# Nanobody mutations at the surface of an XRE family transcriptional regulator

A phenylalanine sits among arginines on a helix of the target, an XRE family transcriptional regulator, at the site where a nanobody is modelled to bind. All structures and binding changes here are computed, not measured.

Target sequence: MVKATSITNSIRGLRFEHGEMTQADLARQVGVTRQTIIAIEQGRYSPSLEVAFQIARVFNRPLDEVFQYPAGPTPPASPAPPTPGGRS

Starting nanobody: QVQLVESGGGSVQAGGSLRLSCAASGYTFDISTMAWFRQAPGKGDERVAVIDTGGGLTNYADSVKGRFTISQDNAKNTVYLQMNSLKPEDTALYYCASRSDSSYSPTDYNWGQGTQVTVSS

Co-folded model of the target and the binder:
């Protein structure tokens, strides 16, 4: 299983709209490190659901305006992994 | 540490155009935004334009909207201010500023020394 995330985000643009907030300032408001915000913005790290809602609350935006996931089935029509509930 | 060097100032008649440049050097990869400020005689500082260097979004003071355009080069180390339809009230010292993504303060700018723009009627 690939660990890369398909989640994208609008965080940099939203920070700009919200007083040109820096990564350090957003990290402080959410209670995470700046390195965590960098990783989220770059798509190298998928935040927990709670952290994602905390970020959305900072911008006063619905979650789906901050984070996006591709609609519908993936275009490569490969079979899904065989086991629901993940690898064991 | 970021160093900012402005150029392109000078004298021009009303209705004319000038293009300012701001070259950033040093530790530039951490820059969040770059902006142009001006200080006219007898007035406080005014931020006329700002650019999000990573995302390209821009914003302008109402006094310059439609006349001034902020932009950047592909390397994102140089920021420009295109000033069209210049008016005598645009006469000011124009200076470049940058803010780091590691800063917590909205006023923690690194400043250039400025370039004079004089618009005569």
């Amino acid at each position: 299983m690939v660990k890369a995330t398909s989640i994208t985000n609008s965080i940099r643009g939203l920070r700009f709209e919200h007083g040109e907030m820096t990564q350090a300032d957003l990290a402080r408001q959410v209670g995470v490190t700046r390195q965590t915000i960098i990783a989220i913005e770059q798509g190298r790290y998928s935040p927990s659901l709670e952290v994602a809602f905390q970020i959305a609350r900072v911008f006063n935006r619905p979650l789906d305006e901050v984070f996006q996931y591709p609609a519908g089935p993936t275009p490569p029509a490969s079979p899904a992994p065989p086991t629901p509930g993940g690898r064991s | 540490q970021v160093q900012l060097v402005e150029s392109g100032g000078g004298s021009v008649q009303a209705g004319g155009s000038l293009r300012l440049s701001c070259a950033a050097s040093g530790y530039t990869f951490d820059i969040s935004t770059m902006a142009w400020f001006r200080q006219a005689p007898g007035k406080g500082d005014e931020r006329v334009a700002v650019i999000d260097t990573g995302g390209g979004l821009t914003n302008y003071a109402d006094s310059v909207k439609g006349r001034f355009t902020i932009s950047q080069d592909n390397a994102k180390n140089t920021v420009y201010l295109q000033m069209n339809s210049l008016k005598p009230e645009d006469t000011a010292l124009y200076y470049c500023a940058s803010r780091s993504d590691s800063s917590y303060s909205p006023t923690d700018y690194n400043w250039g020394q400025g370039t004079q723009v004089t618009v005569s009627s």

At the start, binder T33, V50, D52, L57 and N59 surround that phenylalanine, target F16. Binder D52 forms a salt bridge with target R12, and binder D101 with R12 and R15. Each trial mutates the incumbent, the best design so far, and is compared with it.

1. Would T33R with G54Y likely compromise the binder's hold? Result: Yes, severely, by prediction. Binder T33 in CDR1 rests on target F16, while G54 in CDR2 grazes target R12. The variant has no reliable pose, and neither large side chain can be blamed alone.

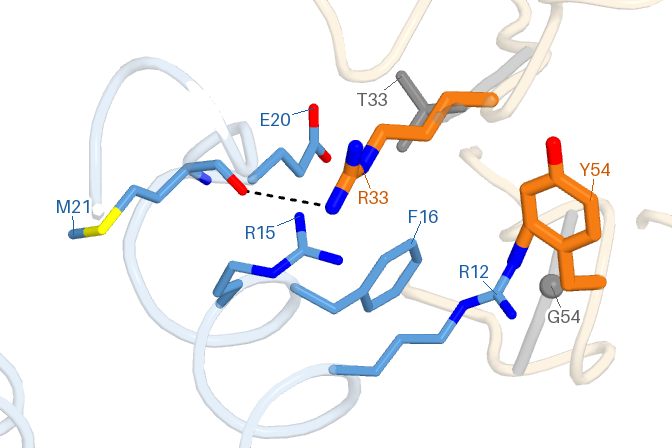
T33R and G54Y near target R12, F16 and E20, with old side chains gray, new ones orange and target residues blue. Each close-up shows one of several predicted models, with close polar atoms joined by dashes; the text counts only contacts that most of the models share.

2. What is G54R likely to do to binding? Result: Likely diminish it greatly. No dependable pose emerges, but a positive charge beside target R12 plausibly causes repulsion.

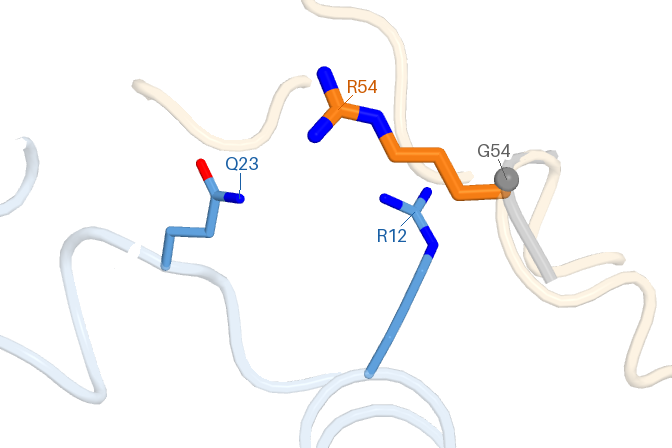
G54R laid onto the earlier pose, near target R12 and Q23.

3. How does the G54Y variant bind compared with the incumbent? Result: It is predicted to bind more weakly. Tyrosine is therefore unfavorable even without T33R. Its ring may fit poorly beside target R12, though its placement is uncertain.

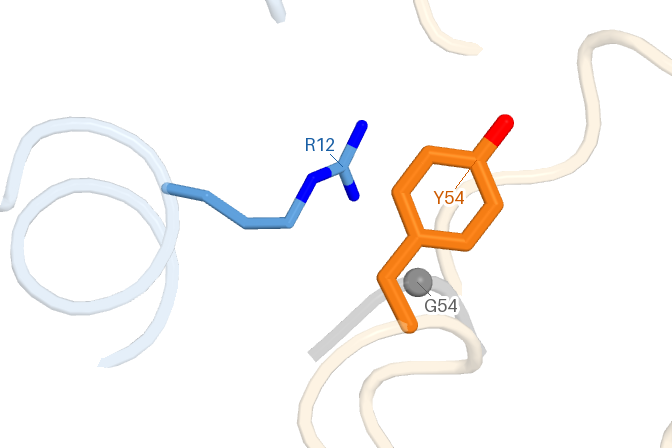
G54Y beside target R12.

4. If we swap in I51Y and G54K, does the binder hold on any differently? Result: Yes, it loses much of its predicted hold. Binder I51 only brushes target F16, and the variant cannot be placed confidently. Lysine may repel target R12, but I51Y could also contribute.

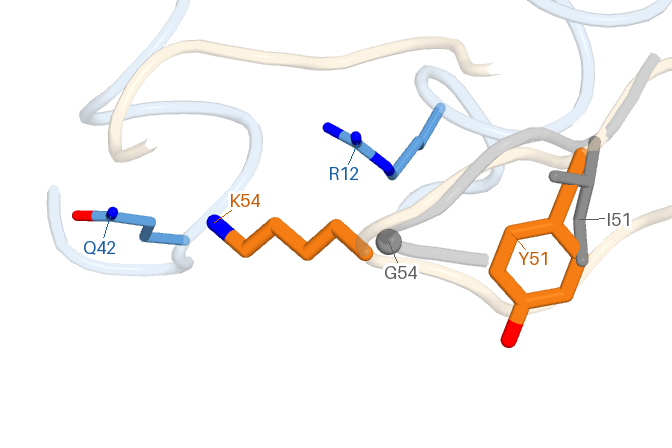
G54K and I51Y with target R12 and Q42.

5. Are S32A, L57R and Y104I together a gain or a loss? Result: A predicted gain, and this variant becomes the incumbent. Binder A32 keeps the backbone hydrogen bond to target R12, which needs no serine hydroxyl. Binder R57 reaches target G13 as well as F16. In CDR3, I104 stays against target A24 but loses tyrosine's contact with R28. Wider coverage of the helix may help, although no mutation is isolated.

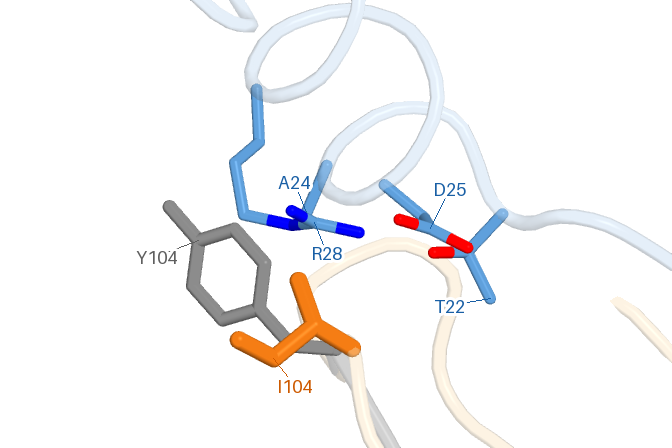
Y104I near target A24, D25 and R28.

6. Would you expect G54I with R57W to help the binder engage? Result: Yes, it is expected to help, and both mutations carry forward. Binder I54 now lies against target R12, and W57 adds R12 to the G13 and F16 contacts. Binder T33 also gains contact with target E20. Nonpolar side chains probably suit the hydrocarbon stem of R12, and replacing R57 removes a nearby positive charge.

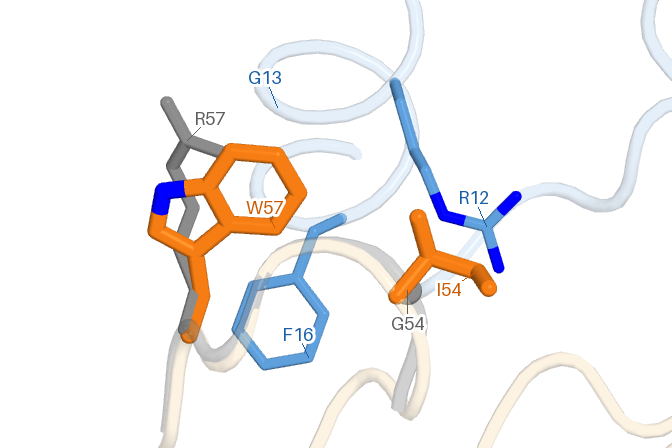
R57W and G54I with target R12, G13 and F16.

7. Would W57G, I104Y and T107S likely compromise the hold? Result: Yes, the predicted hold weakens sharply. Binder G57 only skims target F16, where tryptophan covers R12, G13 and F16. Binder Y104 regains target R28, and position 107 has no stable contact either way. Losing the tryptophan is the likeliest cause, though it is not tested alone.

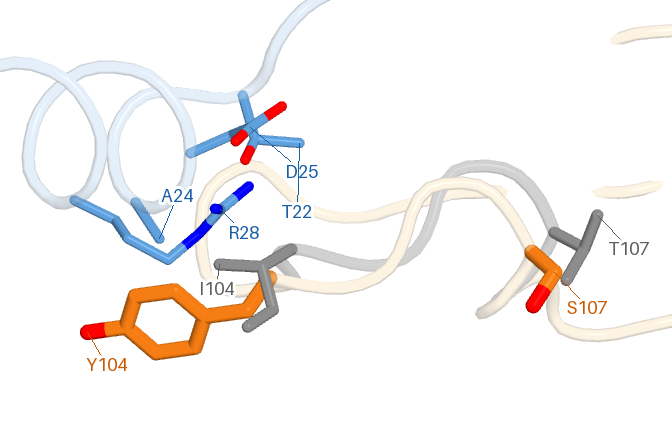
I104Y and T107S with target A24, D25 and R28.

8. What is D52E likely to do to binding? Result: Likely diminish it greatly. Binder D52 nestles against target R12 and F16 while pairing with the arginine's charge. Glutamate keeps the negative charge yet yields no reliable pose, suggesting there is little room for its extra carbon.

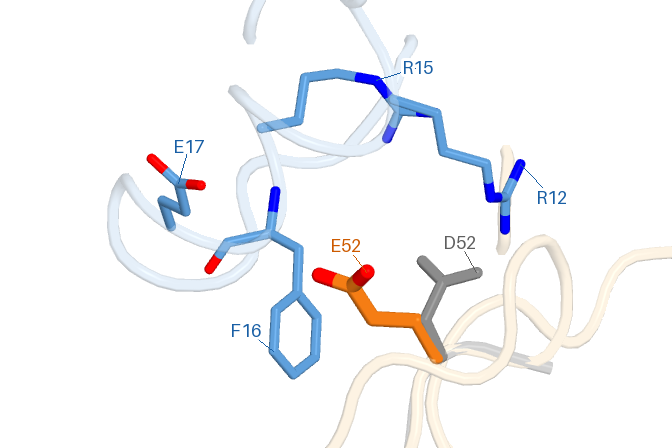
D52E laid onto the earlier pose, near target R12, R15 and F16.

9. How does the variant with T58Y, D101T and S103H bind compared with the incumbent? Result: Far more weakly, by prediction. Binder T58 hardly meets target F16, and S103 makes a backbone hydrogen bond to target T22. Binder D101 adds hydrogen bonds with the backbone of target Q23 and A24 to its salt bridges. Removing that acid may matter most, but combined mutations and an uncertain pose leave this open.

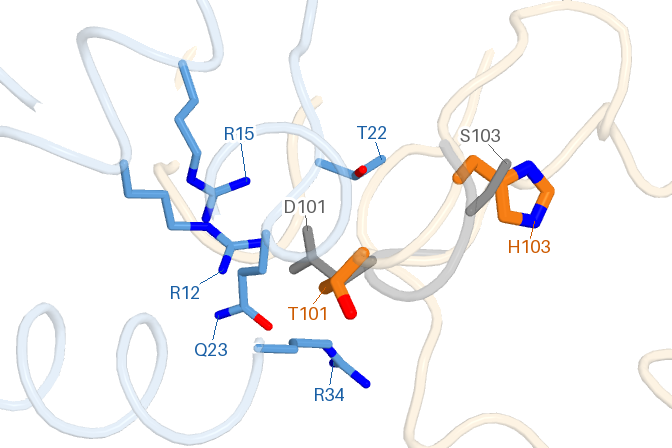
D101T and S103H laid onto the earlier pose, near target R12, R15, T22 and Q23.

10. If we swap in G55Y, does the binder hold on any differently? Result: Yes, its modelled hold loosens. Tyrosine leans on target R12, which glycine scarcely reaches. The added contact does not explain the loss.

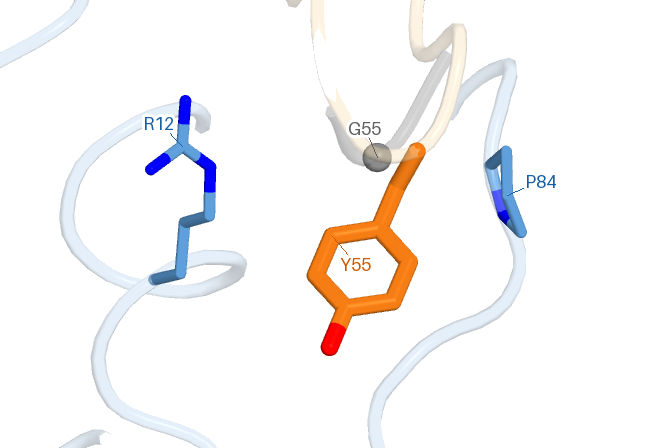
G55Y near target R12 and P84, with the old binder laid onto the new pose.

11. Is R99P a gain or a loss for binding? Result: A large predicted loss. Binder R99 hydrogen-bonds to the backbone of target E20. Proline cannot donate that bond and may distort CDR3, though there is no trustworthy pose to confirm this.

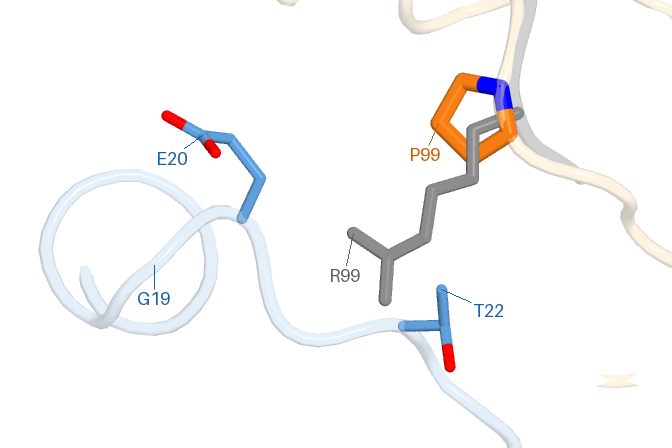
R99P laid onto the earlier pose, near target G19, E20 and T22.

12. Would you expect D101E to help the binder engage? Result: Yes, it is predicted to help, and E101 joins the incumbent. Glutamate keeps the salt bridges to target R12 and R15 and the backbone bonds with Q23 and A24. Its partners are unchanged, so the benefit may come from reaching the arginines with better geometry. The same substitution thus has opposite effects at binder positions 52 and 101.

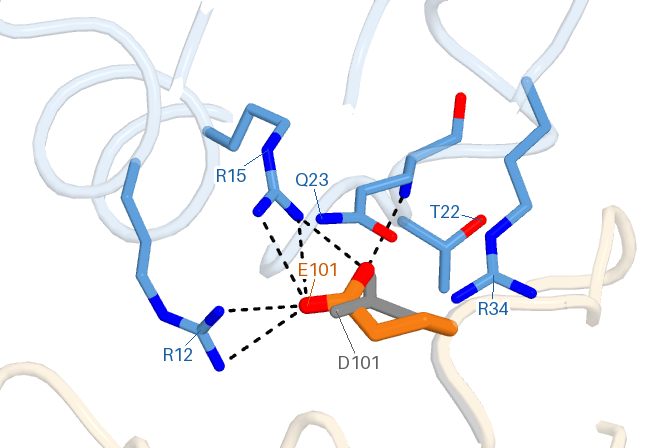
D101E among target R12, R15, Q23 and R34.

13. Would I54V likely compromise the hold? Result: Unlikely; the predicted hold stays about the same, and I54 remains. Both branched side chains rest on target R12, so isoleucine's extra carbon seems dispensable.

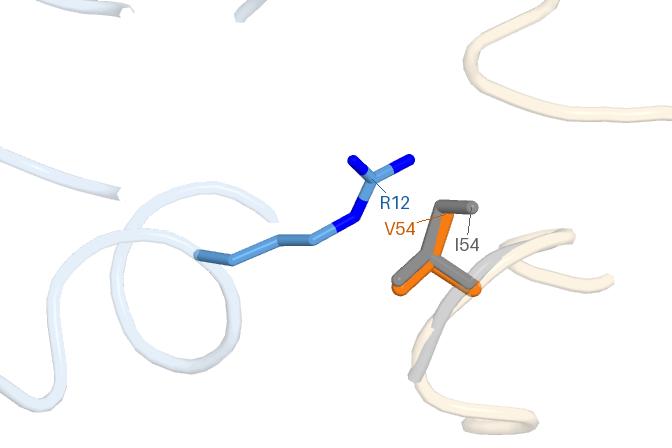
I54V beside target R12.

14. What is T33F likely to do to binding? Result: The prediction is weaker binding. The ring keeps threonine's contacts with target F16 and E20 and adds M21, but binder A32 loses its backbone bond to target R12. The bulk may displace CDR1.

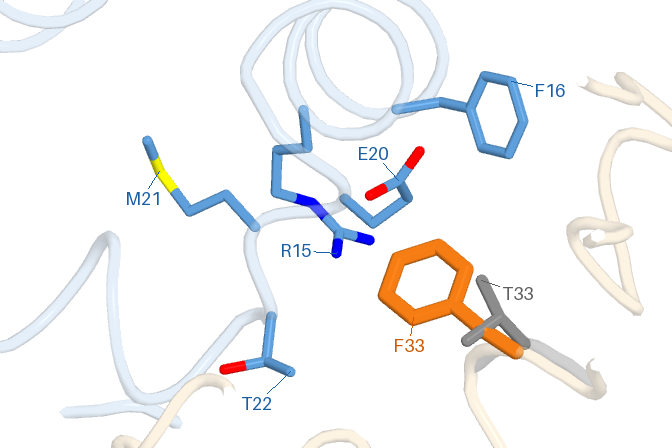
T33F near target F16, E20 and M21.

15. How does the variant with I54R, W57Y and E101D bind compared with the incumbent? Result: It is modelled to bind far more weakly. Binder R54 puts a positive charge close to target R12, while binder Y57 and D101 keep their predecessors' partners. Binder A32 loses its bond to R12, and T33 its contact with target F16. Repulsion would agree with trial 2, and undoing trial 12 probably adds to the cost.

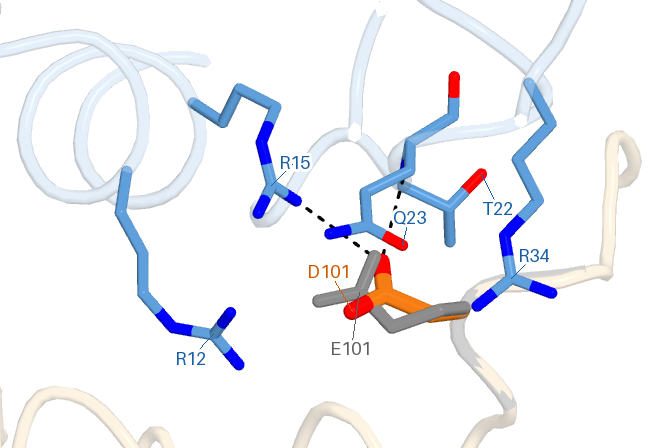
E101D among target R12, R15, Q23 and R34.

16. If we swap in D52S, R99Y and I104L, does the binder hold on any differently? Result: Yes, much of the predicted hold is lost. In the incumbent, D52 pairs with target R12, R99 bonds to target E20, and I104 by now touches both target A24 and R28. The variant has no dependable pose. Losing the charged side chains is a plausible but unproven cause.

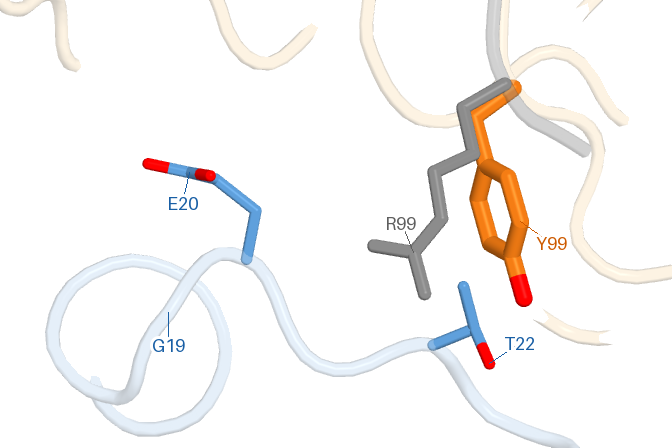
R99Y laid onto the earlier pose, near target G19, E20 and T22.

17. Is N59Y a gain or a loss for binding? Result: A predicted loss. Asparagine and tyrosine both sit against target F16, so the contacts offer no clear reason.

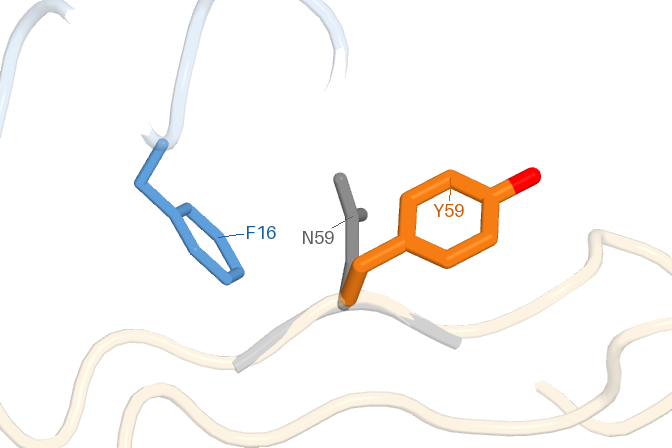
N59Y beside target F16.

The best design comes from trial 12 and carries S32A, G54I, L57W, D101E and Y104I. It has a confidently modelled interface and is predicted to bind far better than the start.

Final nanobody: QVQLVESGGGSVQAGGSLRLSCAASGYTFDIATMAWFRQAPGKGDERVAVIDTIGGWTNYADSVKGRFTISQDNAKNTVYLQMNSLKPEDTALYYCASRSESSISPTDYNWGQGTQVTVSS

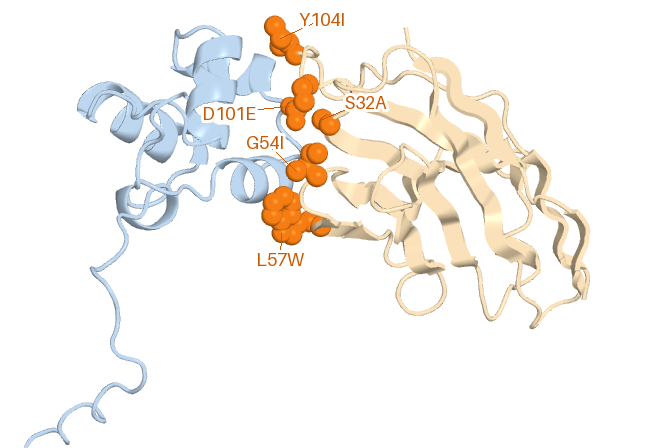
The whole final complex, with the target pale blue, the binder pale orange and side chains that differ from the start as orange spheres.

The predictions favor a binder that meets target R12 and R15 with acids of suitable length: aspartate at binder position 52 and glutamate at 101. They also favor nonpolar cover over target R12, G13 and F16, with isoleucine or valine at binder position 54 and tryptophan at 57. Modest side chains, binder T33 and N59, suit the space around F16.

Along the neighboring target stretch from E20 to R28, the favored design keeps binder R99 and S103 for hydrogen bonds and I104 for packing. Binder D30 and R47 form salt bridges with target R34 and E20, respectively, though neither is tested. The predictions argue against positive charge at binder position 54, proline at 99, and aromatic rings at 33, 54, 55 or 59, even where a ring adds contact.